Researcher: The target is 16S rRNA aminocarboxypropyltransferase from Candidatus Bathyarchaeota archaeon: MKLYIWHLKQCDPSKCTGLKLGRKGFASLIYSRHQIPKGSILLNPLALEVLSPIDRFQAEKGGLLVLDCSWERVEESFHVKIPALNRCLPYLVAANPTNYGKPTKLSSAEAMAAALYILGFYDAARRILSIFKWGPTFLDLNREALDSYSRAQSSVQVLEAQRLFMPERNNRYSESET

The starting minibinder is: SEEKRRAAKLLVELRKENFEWQRPEAKKEYEEAKRKAEENPGDPDAQEKADAAKAYFKFVIKVLAMLKELEKELN

The predicted pose of the binder on its target:
């Protein structure tokens, strides 16, 4: 499956996980919106639709694209209509050193790995995370959530599943008892 | 269609709940990172953390504003 990083040149180069994916040959770098593959899946935190397994065939056909920019630039980047299928990620917890344990604050590599996992490309998710010391921890922190999202049969089922993993005040954690 | 509109309403509701839940923590993290940068003016890592926490807090505020607008349009 084709993987793309849309790099906007406003992140610290030493901390841009998307640039590392590109340098290591896991993803193609894109620098302008005109280079966006038509029909690709774009991970957009402002999208109305959540990524689900039903997007797998479209992702295989058009590719998967992650925006690699600072939070300041997210609104600017997604204000203009983009010729891609926009999806947001469901609730997940970061493992990167800057934001360890924090919801939503995923690196570009974590976002791409999560999308691959939800779409059913488990080995691809592991491979791209393997180039980061903290990478395997991302899957461990989110194992139950990612497994639930990847088994969903619709975007609505992903949204229903995420309610189980959003934090509760009692610090109860979800754990499989098999 | 109606299924798509219903899914969009649910997504907006759950994302609002998530970001409203996050907002006080994001504000606290920014204020603490800002204080540490002020106490350590020669530390580029402290300043970088303060800048990132500020940007994320502003992002949370903007996302909540956008979600509230979308909720009105979907109703």
């Amino acid at each position: 499956m084709k993987l793309y990083i849309w790099h906007l040149k406003q992140c610290d180069p030493s901390k841009c996980t998307g640039l590392k994916l590109g340098r290591k040959g896991f993803a193609s770098l894109i620098y302008s919106r005109h280079q966006i593959p038509k029909g690709s899946i774009l991970l957009n935190p402002l999208a109305l639709e959540v990524l689900s397994p039903i997007d797998r065939f479209q992702a295989e056909k058009g590719g998967l694209l992650v925006l690699d920019c600072s939070w300041e630039r997210v609104e600017e980047s997604f204000h203009v209509k983009i010729p891609a299928l926009n999806r947001c990620l469901p609730y997940l917890v970061a493992a990167n050193p800057t934001n360890y344990g924090k919801p939503t604050k995923l690196s570009s590599a974590e976002a791409m790995a999560a999308a691959l996992y939800i779409l059913g490309f488990y080995d691809a998710a592991r491979r791209i995370l393997s180039i980061f010391k903290w990478g395997p921890t991302f899957l461990d922190l989110n194992r139950e959530a990612l497994d639930s999202y990847s088994r969903a049969q619709s975007s609505v089922q992903v949204l229903e599943a995420q309610r189980l993993f959003m934090p509760e005040r009692n610090n109860r954690y979800s754990e499989s008892e098999t | 269609s109606e299924e798509k509109r219903r899914a969009a309403k649910l997504l907006v509701e759950l994302r609002k709940e998530n970001f409203e839940w996050q907002r006080p923590e994001a504000k606290k993290e920014y204020e603490e990172a800002k204080r540490k940068a002020e106490e350590n003016p020669g530390d580029p890592d402290a300043q970088e953390k303060a800048d990132a926490a500020k940007a994320y807090f502003k992002f949370v505020i903007k996302v909540l504003a956008m979600l509230k607008e979308l909720e009105k349009e979907l109703n």

Modeller: All structures and outcomes here are predicted rather than measured, and real binding may differ.

Researcher: The first trial changes L to K at position 14 and F to N at position 19, in the binder's first helix. What happens?

Modeller: The design ranks far lower. Originally, binder L14 rests against target L159 and R163, and binder F19 against target T104; afterwards, the binder cannot be placed reliably. Losing hydrophobic contact and putting lysine near an arginine could both hurt, but the edits are not separated.

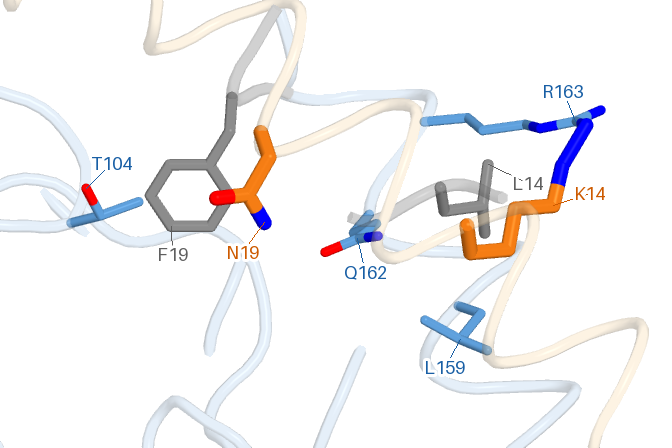
L to K at position 14 and F to N at position 19, with old side chains gray, new ones orange, and target T104, L159, Q162 and R163 blue. Each close-up shows one of several predicted models, with close polar atoms joined by dashes; the text goes by what most predictions agree on, which may be fewer bonds.

Researcher: What about E to Y at position 13, in the same helix?

Modeller: It is predicted to bind worse, so the start remains the running best. Binder E13 only grazes target R163, and tyrosine finds no lasting partner. Binder Y56 gains a hydrogen bond to target T104, but binder F19 and L70 lose their contacts with target T104 and L48, respectively. The cost may be indirect.

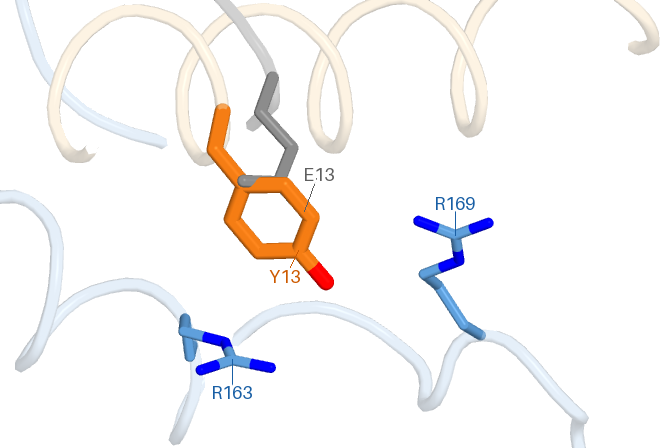
E to Y at position 13, with target R163 and R169.

Researcher: And Y to F at position 56, in the second helix?

Modeller: That edit is expected to enhance affinity and is carried forward. Both rings lie against target W71 and K105, and phenylalanine adds target T104. Removing the hydroxyl may let the ring settle more snugly there.

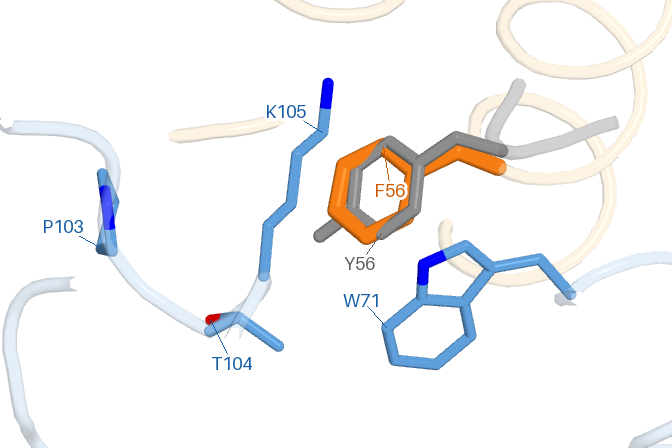
Y to F at position 56, with target W71, T104 and K105.

Researcher: How do L to H at position 14 and R to V at position 15 fare together?

Modeller: The predicted effect is strongly negative, and neither is kept. Binder L14 has been covering target L159 and R163, while binder R15 hydrogen-bonds to the backbone of target P45 and A47 and touches C88. The variant has no dependable bound arrangement. Histidine is more polar than leucine and valine cannot make those hydrogen bonds, so either could be responsible.

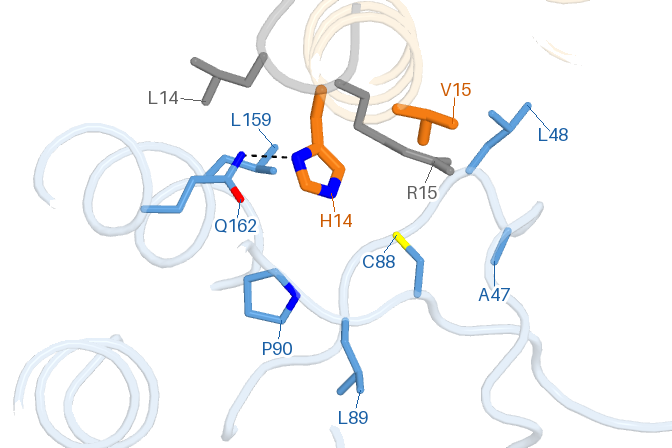
L to H at position 14 and R to V at position 15, with target A47, C88 and L159.

Researcher: The next trial combines L to V at position 11, E to A at position 20 and F to H at position 56.

Modeller: It ranks far below the running best, and its placement becomes uncertain. Beforehand, binder L11 meets target L159, binder F56 occupies the patch beside target W71, and binder E20 has no stable contact. Shrinking one hydrophobic side chain and making another polar plausibly matters, though no single edit can be blamed.

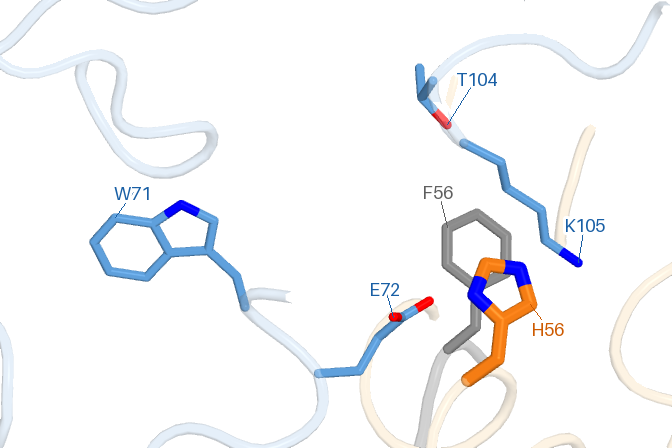
F to H at position 56, with target W71, E72, T104 and K105.

Researcher: What does A to D at position 52 do, in the second helix?

Modeller: Predicted binding is essentially unchanged, and the running best stays. Neither side chain holds a contact with the target, which may be why the charge is tolerated.

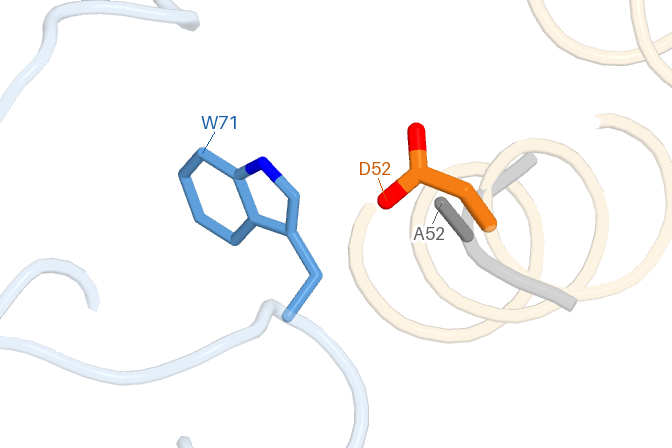
A to D at position 52, with target W71.

Researcher: Further along that helix, what about V to K at position 63?

Modeller: It is predicted to weaken binding and is set aside. Valine just brushes target L46, whereas lysine lies against it and hydrogen-bonds to the backbone of target P45, L46 and A47. These gains do not explain the result. Possibly lysine competes with binder R15, another positive side chain already using that backbone.

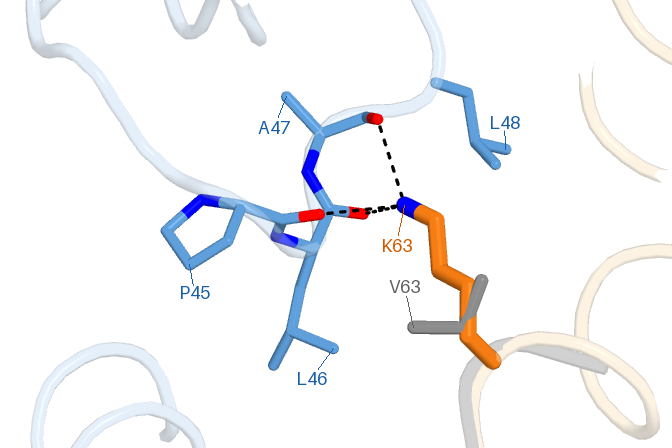
V to K at position 63, with target P45, L46, A47 and L48.

Researcher: And F to L at position 56?

Modeller: That is expected to reduce affinity sharply, so phenylalanine stays. With the ring gone from target W71, T104 and K105, no convincing complex emerges. Since leucine is also hydrophobic, the site seems to need the breadth and flatness of an aromatic ring.

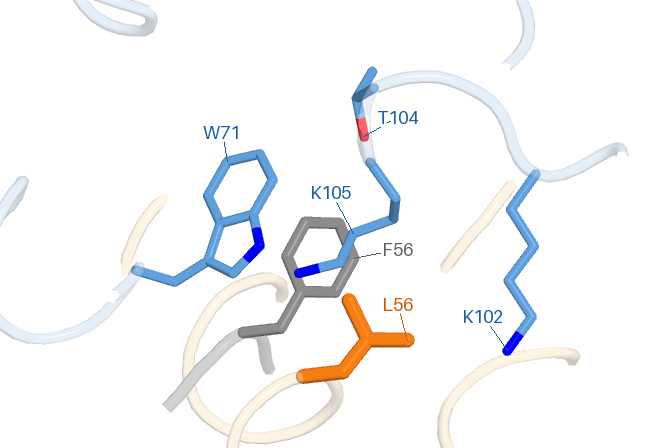
F to L at position 56, with target W71, K102, T104 and K105.

Researcher: What follows from A to T at position 55 with F to R at position 56?

Modeller: The pair ranks lower and is dropped. Binder A55 sits against target W71 and E72, but threonine only skims E72. Arginine gives up the ring's packing and brings positive charge near target K105, which is probably unfavorable. The binder shifts, and its E17 and E25 form salt bridges with target R169 and K102, respectively. Among the losses is the bridge from binder E29 to target K105.

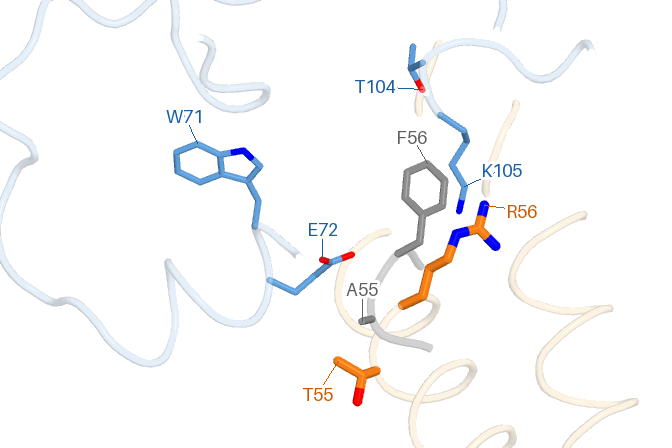
A to T at position 55 and F to R at position 56, with target W71, E72 and K105.

Researcher: Back in the first helix, how about L to V at position 14 with F to L at position 19?

Modeller: This design is predicted to bind worse, leaving the running best in place. Valine retains target R163 but trades target L159 for Q162. Position 19 has no persistent contact before or after. I suspect the shorter reach at position 14, although the trial does not isolate it.

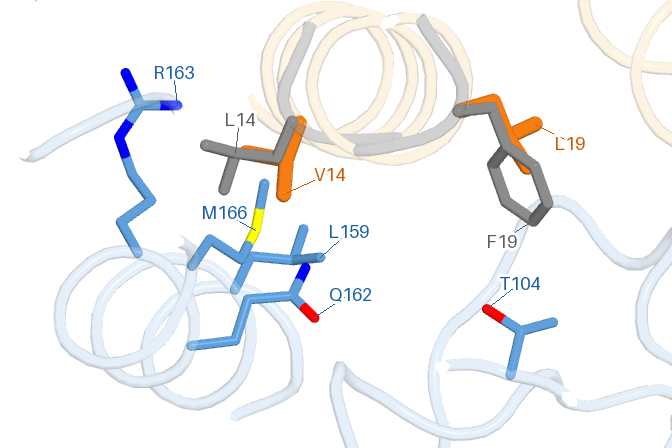
L to V at position 14 and F to L at position 19, with target T104, L159, Q162 and R163.

Researcher: What about L to R at position 10 and W to Y at position 21, also in that helix?

Modeller: Together they are predicted to strengthen binding greatly, and this becomes the running best. Arginine keeps leucine's contact with target V156 and adds a salt bridge to target E160, despite the like charge of target R163 nearby. Tryptophan touches target P103 and P167, whereas tyrosine nestles against target Y91, M166 and P167. Binder L11 also gains target S155, and binder E17 gains target R163. The charge pair, the smaller ring's fit, or both may account for the gain.

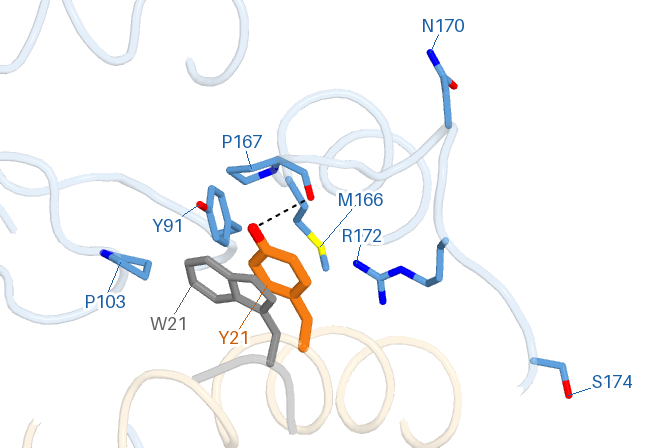
W to Y at position 21, with target Y91, P103, M166 and P167.

Researcher: Next come Y to L at position 21, F to Y at position 56 and F to Y at position 59.

Modeller: The combination ranks far lower and is discarded. Leucine leaves target Y91, M166 and P167 for E168 and R169. Binder Y59 retains only target W71, losing P45, L46 and V74, perhaps because a hydroxyl suits that nonpolar patch poorly. Position 56 keeps its partners, though tyrosine there ranks below phenylalanine in the earlier comparison. All three edits may contribute.

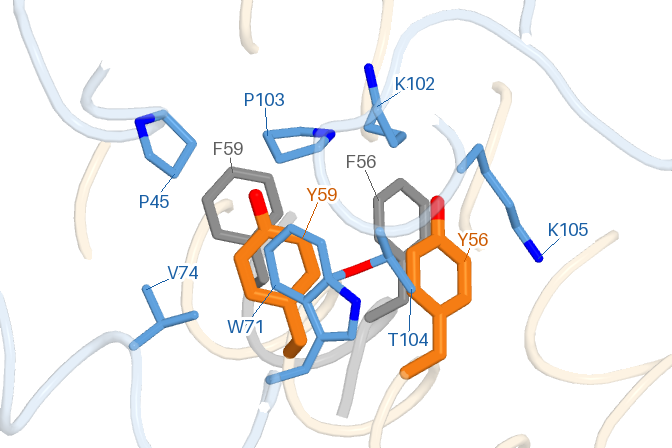
F to Y at positions 56 and 59, with target P45, W71, V74, T104 and K105.

Researcher: How does the design respond to R to L at position 15, A to D at position 52 and V to K at position 63?

Modeller: The predicted effect is positive, and all three edits enter the running best. Leucine keeps arginine's contacts with target L48 and L159 but releases target C88 and the backbone of P45 and A47. Binder K63 now hydrogen-bonds to that backbone and leans on target L46, where valine made only glancing contact. Binder D52 has no steady partner. Elsewhere, binder N18 and the backbone of binder L14 gain hydrogen bonds to target Q162, and binder L67 reaches target L48.

Tried singly on an earlier design, the aspartate is neutral and the lysine ranks lower. One reading is that this target loop accommodates one positive side chain, so lysine helps once arginine leaves. The edit at position 15 is never tried alone, so that remains an inference.

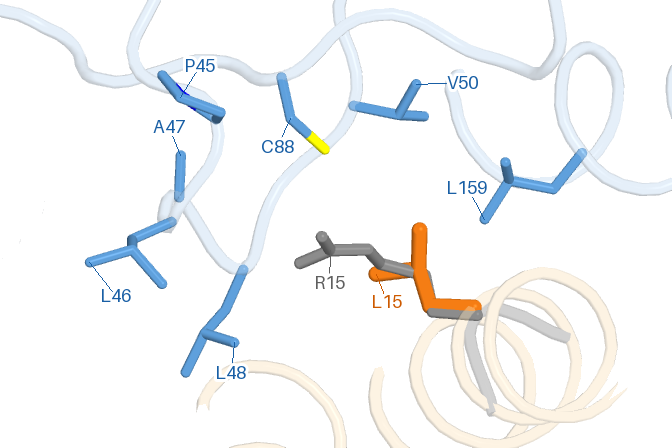
R to L at position 15, with target P45, A47, L48, C88 and L159.

Researcher: And K to E at position 63?

Modeller: It is expected to reduce affinity greatly, so lysine stays. The binder no longer has a trustworthy placement. Glutamate cannot donate lysine's hydrogen bonds to target P45 and A47, and its negative charge probably sits badly against their backbone oxygens.

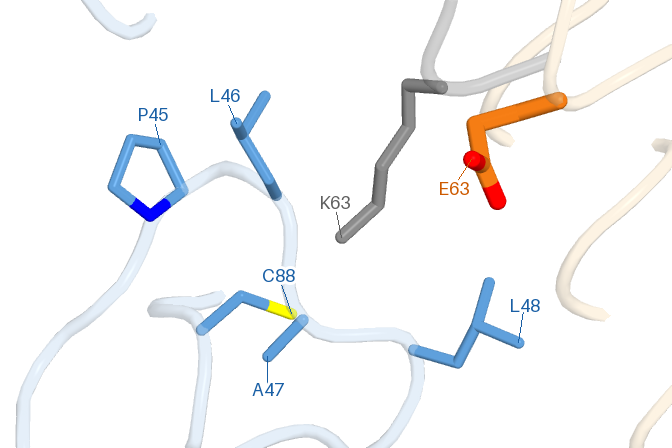
K to E at position 63, with target P45, L46 and A47.

Researcher: What about D to A at position 51, in the second helix?

Modeller: It ranks about the same and is not adopted. Neither residue engages the target consistently, which fits a position outside the interface.

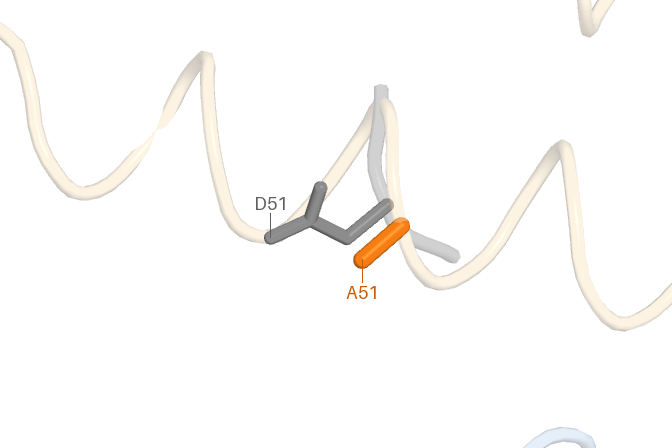
D to A at position 51, with no target residue near enough to be drawn.

Researcher: Which design is best overall?

Modeller: The one carrying R10, L15, Y21, D52, F56 and K63. It ranks far higher than the start, and its interface is predicted with confidence: SEEKRRAAKRLVELLKENFEYQRPEAKKEYEEAKRKAEENPGDPDAQEKADDAKAFFKFVIKKLAMLKELEKELN

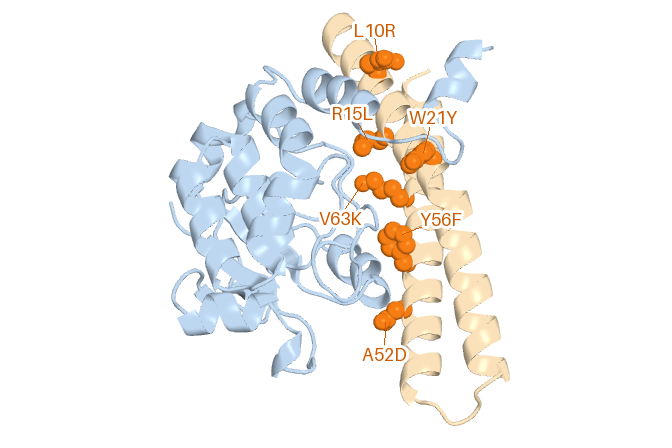
The whole final complex, with the target pale blue, the binder pale orange and side chains that differ from the start as orange spheres.

Researcher: What does this target want from a binder?

Modeller: In the first helix, the predictions favor leucines at binder positions 11, 14 and 15 around target L159. Beside them, binder R10 and E17 pair with target E160 and R163, respectively, and binder Y21 fits against target Y91, M166 and P167. Binder R10 and Y21 are supported as a pair.

In the second helix, they favor phenylalanines at positions 56 and 59 around target W71, and nonpolar side chains at 66, 67 and 70 over target L48. The backbone of target P45 and A47 appears to want one positive hydrogen-bond donor, best supplied here by binder K63 alongside L15. Salt bridges from binder E29 to target K102 and K105, and from binder K62 to target E75, round out the interface.

The predictions argue against leucine or an added hydroxyl at binder position 56, glutamate at 63, tyrosine at 13, and probably keeping R15 together with K63. Less certainly, because those edits come in combinations, they also disfavor shorter or polar residues at 14, histidine or arginine at 56, leucine at 21 and tyrosine at 59.